# Substitutions in a minibinder against a Ruminococcus DUF6673 protein

The target was a DUF6673 domain-containing protein from Ruminococcus, of which this sequence may be a single domain: MIQEDLTKWEINGTTLVLDIDDIGDLERYERAFQQMGEAAKQIPKDGTASEITRAYCTTFYSMYDCIFGDGTAEKIHQKKYSAAECETVYASFLAFVSAQRTARDAARAQIARYLPQNRAQRRRQK

Its binding site was mostly helical, with aromatic and aliphatic side chains, several charged residues and a loop at one end.

The starting design was a 65-residue minibinder: NKQMGREFREAPEILAKAVLKEFEINTKYVDEFIRLVEEYMKSVREGRYEEAKKIKKKLEEIMAQ

A model of the two together, with the target as the first chain:
């Protein structure tokens, strides 16, 4: 059985690393989403569908490049500007981060169960 | 395309706020949060903008927790 490394995100044949417990990674993650929110303000309010779609996709591409490095969005999306693909990739990214958080929360809860006071308390609560 | 431009502009703003709040959201709500984000993006992409606005309000309520 192969143990899955939750810090590795597999997407469209690309493997990318983000560890939410690493302060450098977490800071890049936070900055990338702040930047995405600001970049969204540049999407044309009244433009053609192609102009709006291109700008929309670009906000996601900039976010991945901020987290993982220049050229990352190109590897994931192969220079395509597809709103549907942006949705699919983004949902995969959120699931990746959420799985990492959930596993870390479970590990913290497991450690607390092995503290001496916690073992005695667990027996009483039965 | 004024309505498309407005909704496609708002989507990344709302998604960015939601993600930055994710670590503050109780683990109990994480699955609902992810589901709502996916439904929101789909609604915007498919041009169902009134549905998108309803989902946006739900996301904002979760973020206000």
């Amino acid at each position: 059985m192969i143990q899955e490394d939750l810090t590795k995100w597999e997407i469209n044949g690309t493997t990318l690393v983000l560890d939410i417990d690493d302060i450098g990674d977490l800071e890049r993650y936070e900055r990338a989403f702040q930047q995405m929110g600001e970049a969204a303000k540049q999407i044309p309010k009244d433009g053609t569908a192609s102009e709006i779609t291109r700008a929309y996709c670009t906000t996601f591409y900039s976010m991945y490049d901020c987290i993982f490095g220049d050229g990352t969005a190109e590897k994931i999306h192969q220079k395509k500007y597809s709103a549907a693909e942006c949705e699919t990739v983004y949902a995969s990214f959120l699931a990746f981060v959420s799985a990492q958080r959930t596993a870390r929360d479970a590990a913290r809860a497991q450690i607390a169960r092995y503290l001496p006071q916690n073992r005695a308390q667990r027996r009483r609560q039965k | 395309n004024k309505q498309m431009g407005r909704e496609f502009r708002e989507a990344p703003e709302i998604l960015a706020k939601a993600v930055l709040k994710e670590f503050e959201i109780n683990t109990k709500y994480v699955d609902e949060f992810i589901r709502l984000v996916e439904e929101y993006m789909k609604s915007v992409r498919e041009g169902r903008y009134e549905e998108a606005k309803k989902i946006k309000k739900k996301l904002e309520e979760i973020m206000a927790q």

The binder's first helix lay along target residues I52, Y56, F60, F33 and Y29, while its second helix met target E87, Y90 and L94. All structures and binding outcomes here were computed predictions, with no experimental measurements behind them. Each mutant was built on the current lead, the best design up to that point, and compared with it.

## P12I

The modelled interface after P12I was far more stable than that of the starting design. Binder P12, in the first helix, had touched target A40 and Y56. Isoleucine kept both and also reached target M36, I43, T59 and F60. It probably filled a hydrophobic pocket, and removing proline may have steadied the helix too. This mutant became the current lead.

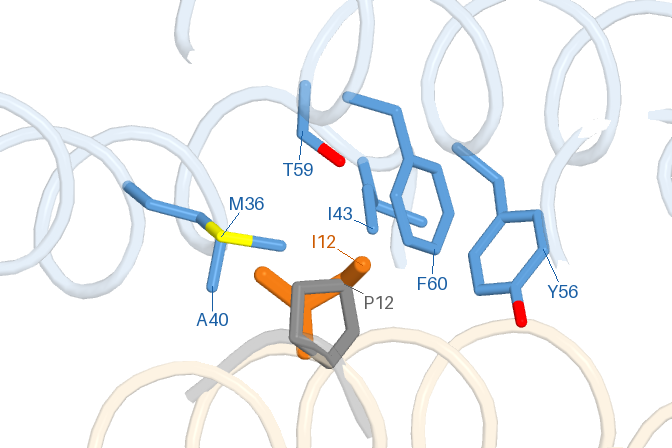
P12I, with the old side chain in gray, the new one in orange, and target M36, A40, I43, Y56, T59 and F60 in blue. Each close-up shows one of several predicted models, with close polar atoms joined by dashes; the discussion ignores those that don't recur across predictions.

## M4R

For the M4R mutant, predicted affinity declined. Near the start of the first helix, methionine had rested against target A49 and I52, whereas arginine kept only I52. A charged group probably suited this nonpolar patch poorly, and a new hydrogen bond from binder E22 to target Y29 did not compensate.

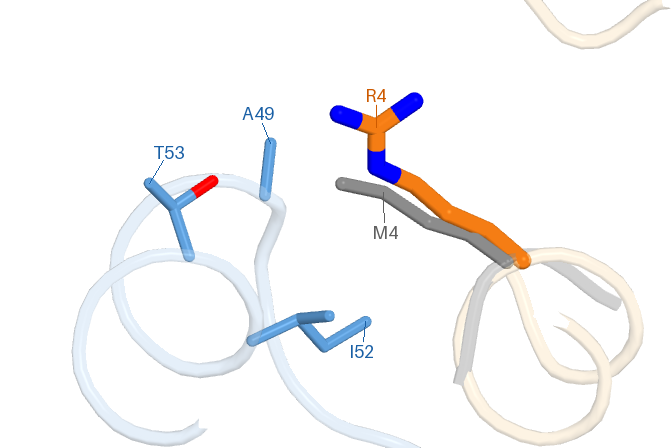
M4R beside target A49, I52 and T53.

## M41R

Predicted binding for M41R showed a large loss relative to the current lead. Methionine in the second helix had lain against target E87 and Y90. The mutant could not be placed reliably on the target, so its contacts were unknown. The cost of burying a charge was one possible explanation.

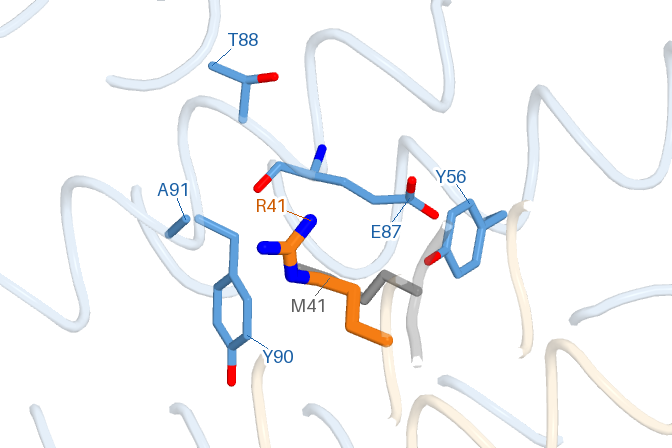
M41R with target Y56, E87, T88, Y90 and A91.

## V19A

V19A gave an interface predicted to be more stable. Valine in the first helix had contacted target Y29, F33, Y90 and L94; alanine kept only the packing against F33 and the backbone hydrogen bond to Y29. Elsewhere, binder T27 gained a hydrogen bond to target D105 and binder L20 reached target Q34, while hydrogen bonds to target Y90 and the S98 backbone disappeared. The smaller side chain may have let the helix settle more comfortably. The current lead became P12I+V19A.

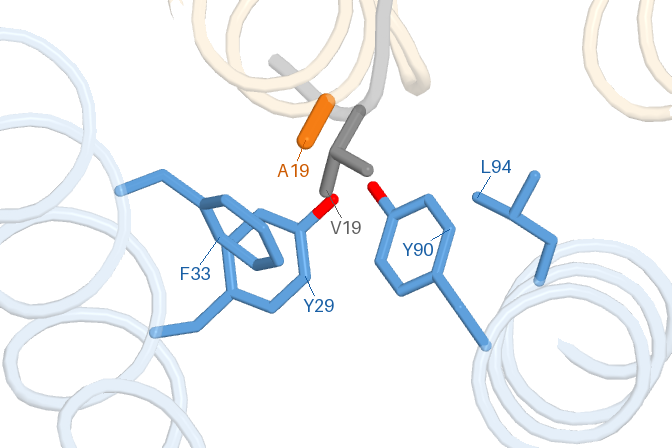
V19A among target Y29, F33, Y90 and L94.

## E13W+I25E

Computed affinity fell sharply for E13W+I25E. In the first helix, tryptophan touched target G37 where glutamate had touched A40. In the binder's loop, position 25 lost its backbone hydrogen bond to target R101 and made no lasting contact, and the bond from binder T27 to target D105 also went. The loop may have shifted, but neither substitution could be blamed alone.

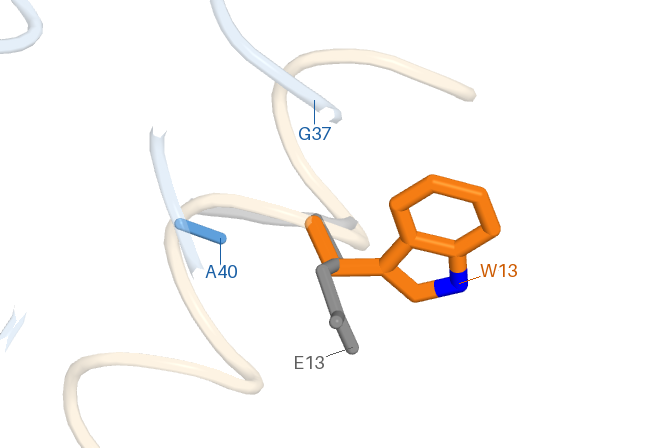
E13W near target G37 and A40.

## F23L

In predicted binding, F23L was level with the current lead. At the end of the first helix, phenylalanine had contacted target I20, L26, Y29, V97 and R101. Leucine kept just I20 and Y29, suggesting that a smaller hydrophobic group sufficed. The current lead stayed unchanged.

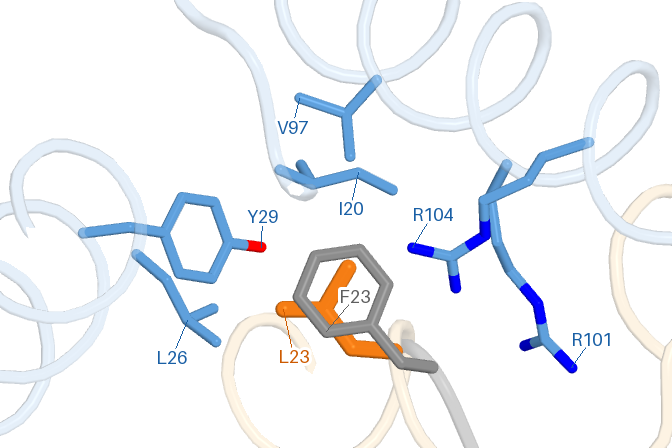
F23L with target I20, L26, Y29, V97, R101 and R104.

## F8H+L15P

The interface after F8H+L15P was expected to be less stable. Histidine retained phenylalanine's contacts with target I52 and Y56, while proline kept leucine's contact with target Y90 but lost F60. Proline could have strained the first helix, and the more polar histidine could have matched its neighbours less well; the two effects were not separated.

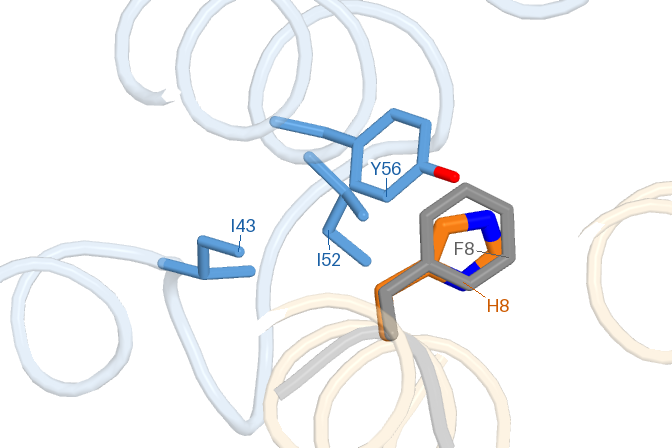
F8H beside target I43, I52 and Y56.

## L20Y

For L20Y, modelled affinity dropped. Leucine in the first helix had spanned target E30, F33 and Q34, but tyrosine met only E30. Its longer, hydroxyl-tipped ring apparently could not sit as snugly on this surface.

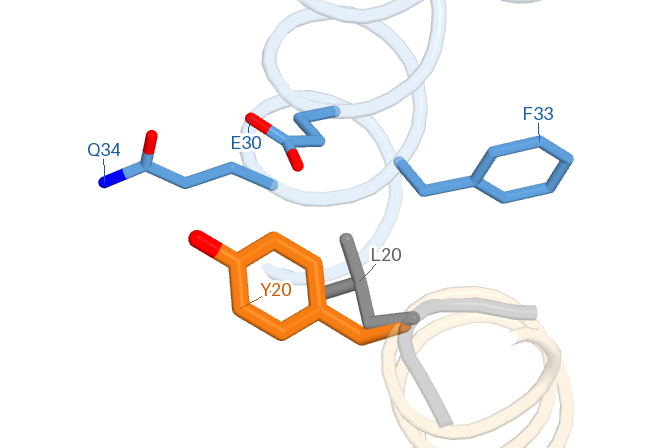
L20Y beside target E30, F33 and Q34.

## L20F+R45M

L20F+R45M lost ground to the current lead in predicted binding. Phenylalanine preserved leucine's contacts with target E30, F33 and Q34. In the second helix, methionine still lay against target A83, A84 and E87 but could not form arginine's salt bridge to E87. The missing charge pair was a plausible cause, although a cost from the bulkier ring could not be excluded.

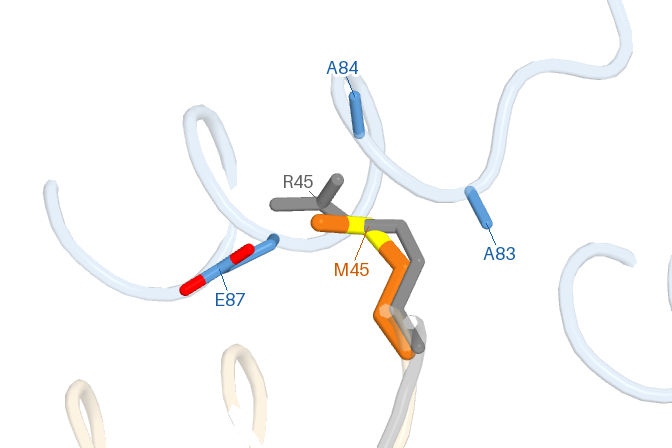
R45M near target A83, A84 and E87.

## E24Q

After E24Q, the modelled interface was about as stable as before. At the end of the first helix, glutamate and glutamine both merely grazed target R101, so the charge probably mattered little. The substitution was not kept.

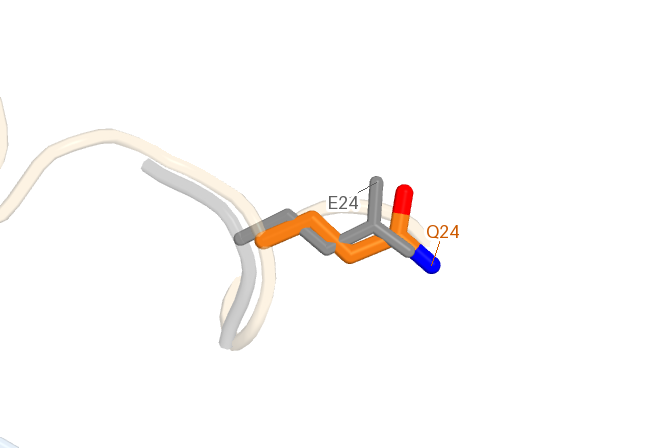
E24Q, with no target residue close enough to be drawn.

## R9K

Predicted affinity held steady for R9K. Arginine in the first helix had hydrogen-bonded to the backbone of target K41 and I43, while lying close to the like charge of target K45. Lysine simply leaned on target A40 and I43. Reduced repulsion may have offset the lost bonds. The current lead retained arginine.

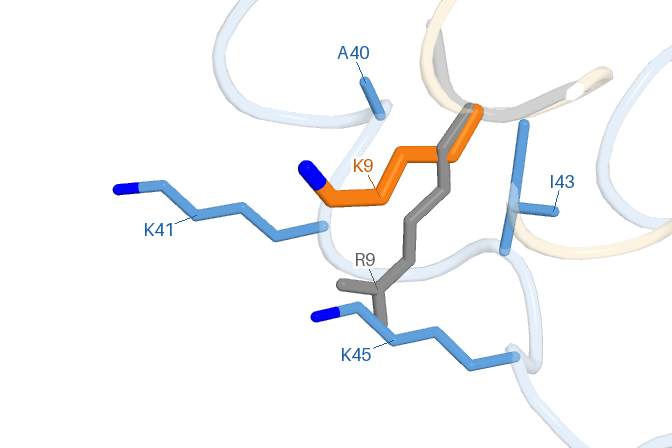
R9K with target A40, K41, I43 and K45.

## E24I+V37I

Computed binding for E24I+V37I was on a par with the current lead. Binder position 24 still only brushed target R101, and position 37 in the second helix still met target L94. Neither the added hydrophobic surface nor a new hydrogen bond from binder T27 to target R101 brought an evident benefit, and the pair was set aside.

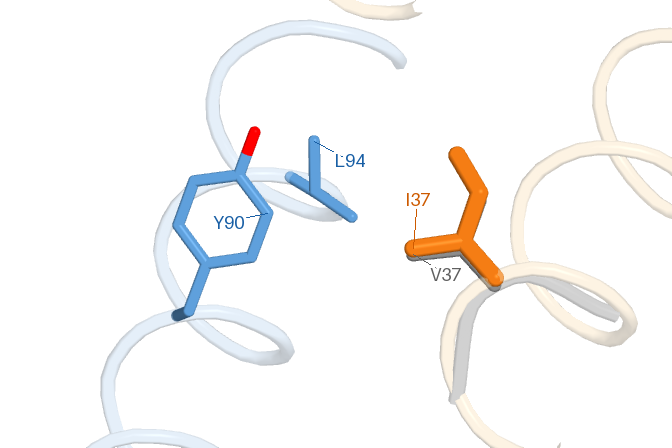
V37I beside target Y90 and L94.

## R9A

R9A left the predicted stability of the interface about the same. Alanine touched only target I43, giving up arginine's hydrogen bonds along with its closeness to target K45. As with lysine, this suggested that arginine's contacts brought little net benefit. The current lead did not change.

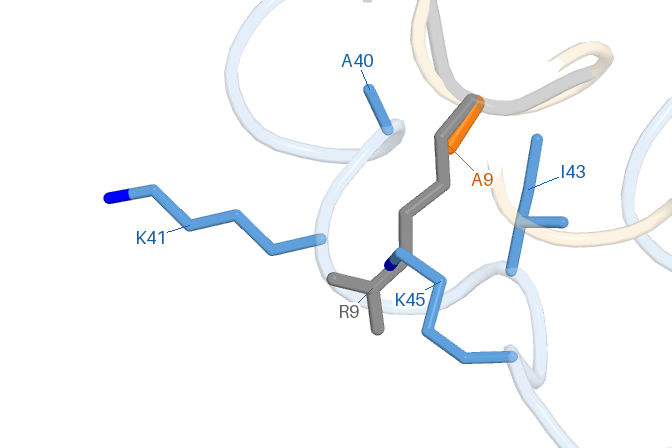
R9A with target A40, K41, I43 and K45.

## I12V

For I12V, expected affinity was essentially unchanged. The shorter valine lost target F60 but kept M36, A40, I43, Y56 and T59. Either branched hydrophobic residue seemed to fill the pocket adequately, and isoleucine stayed.

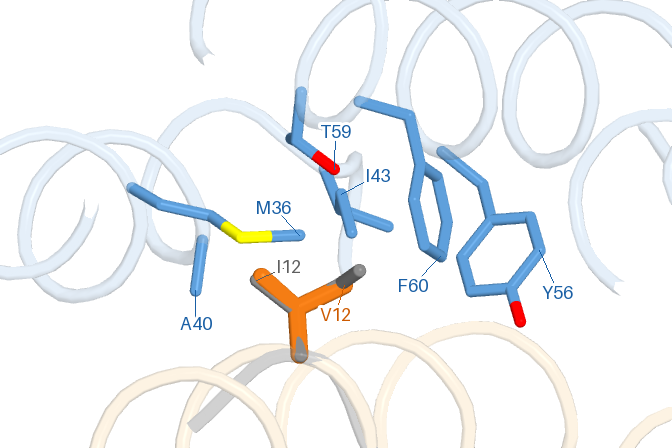
I12V among target M36, A40, I43, Y56, T59 and F60.

## I25F+V30I

Modelled binding for I25F+V30I matched the current lead. Phenylalanine preserved the binder loop's backbone hydrogen bond to target R101. In the second helix, position 30 went from packing against target R101 to skimming S98, R101 and T102. New contacts elsewhere, including binder F33 with target L94, may have balanced this. Neither substitution was carried forward.

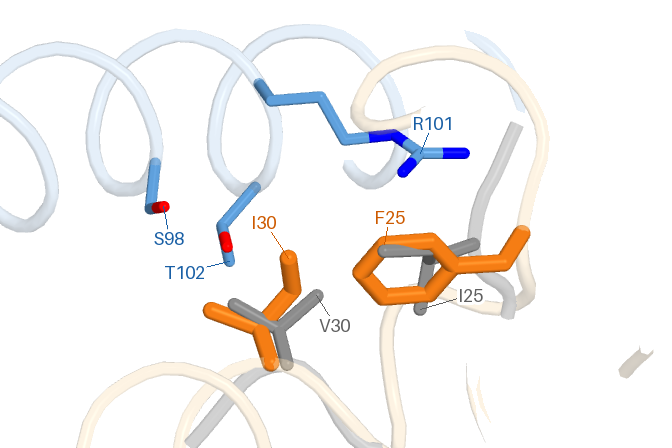
I25F+V30I near target S98, R101 and T102.

## E13P

The interface after E13P was predicted to be as stable as before. Proline touched target A40 as glutamate had, while binder F8 gained target I43 and binder L20 lost target Q34. Proline often disrupts helices, and the contacts did not explain its tolerance here. It was not adopted.

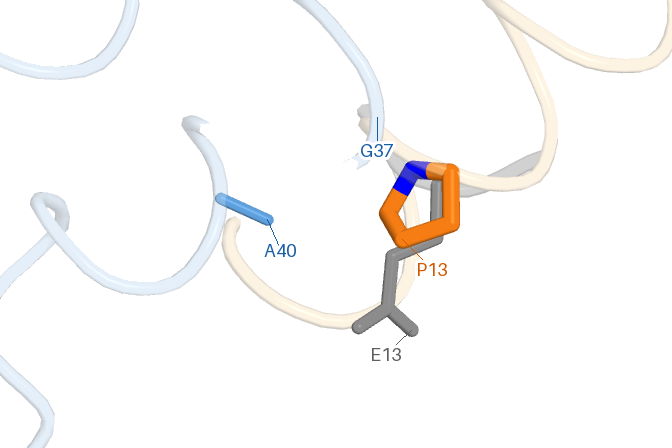
E13P near target G37 and A40.

## E22L+F23L

For E22L+F23L, predicted affinity improved. Late in the first helix, binder E22 had hydrogen-bonded to target S98. Leucine instead nestled against target L94, V97 and S98, keeping the backbone hydrogen bond to R101. Binder L23 again held only target I20 and Y29. Because F23L alone had been neutral on the same background, the gain probably came from E22L covering a largely nonpolar patch, though it may have depended on the pairing. This mutant became the current lead.

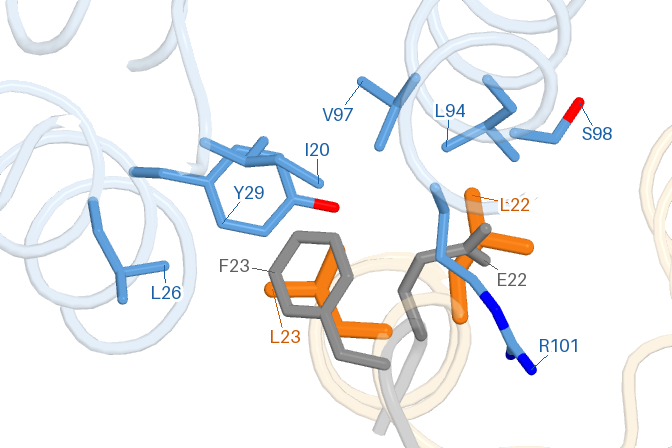
E22L+F23L with target I20, L26, Y29, L94, V97, S98 and R101.

## The resulting design and the target's preferences

The best design overall carried P12I+V19A+E22L+F23L and was predicted to bind far better than the start, with a confidently modelled interface.

Its sequence was: NKQMGREFREAIEILAKAALKLLEINTKYVDEFIRLVEEYMKSVREGRYEEAKKIKKKLEEIMAQ

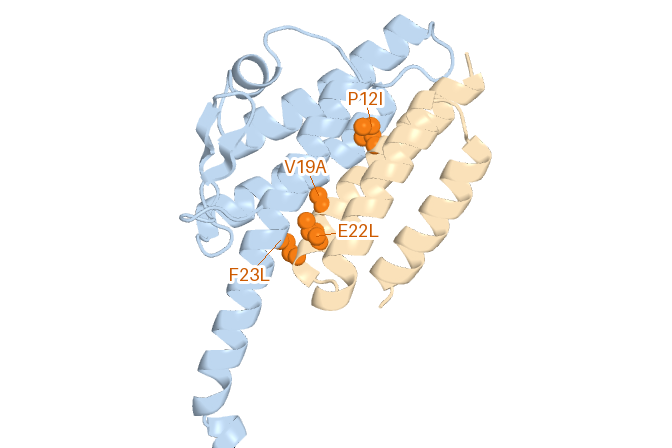
The final complex, with the target in pale blue, the binder in pale orange and the side chains that differ from the start as orange spheres.

The predictions favored a hydrophobic face along the binder's first helix, with side chains sized to each patch. That meant isoleucine or valine at position 12, in the pocket around target M36 and Y56, a small alanine at 19 against target F33, and leucine at 22 against target L94 and V97. Binder position 23 accepted leucine or phenylalanine, and positions 9 and 24 tolerated every replacement tried.

They also favored keeping binder M4, L20 and especially M41, and avoiding arginine at 4 or 41 and tyrosine at 20. Paired substitutions gave less certain support for hydrophobic residues at binder positions 8 and 15, a loop whose backbone could bond to target R101, and a positive charge at binder position 45 opposite target E87. The combinations to avoid were F8H+L15P, L20F+R45M and, most of all, E13W+I25E.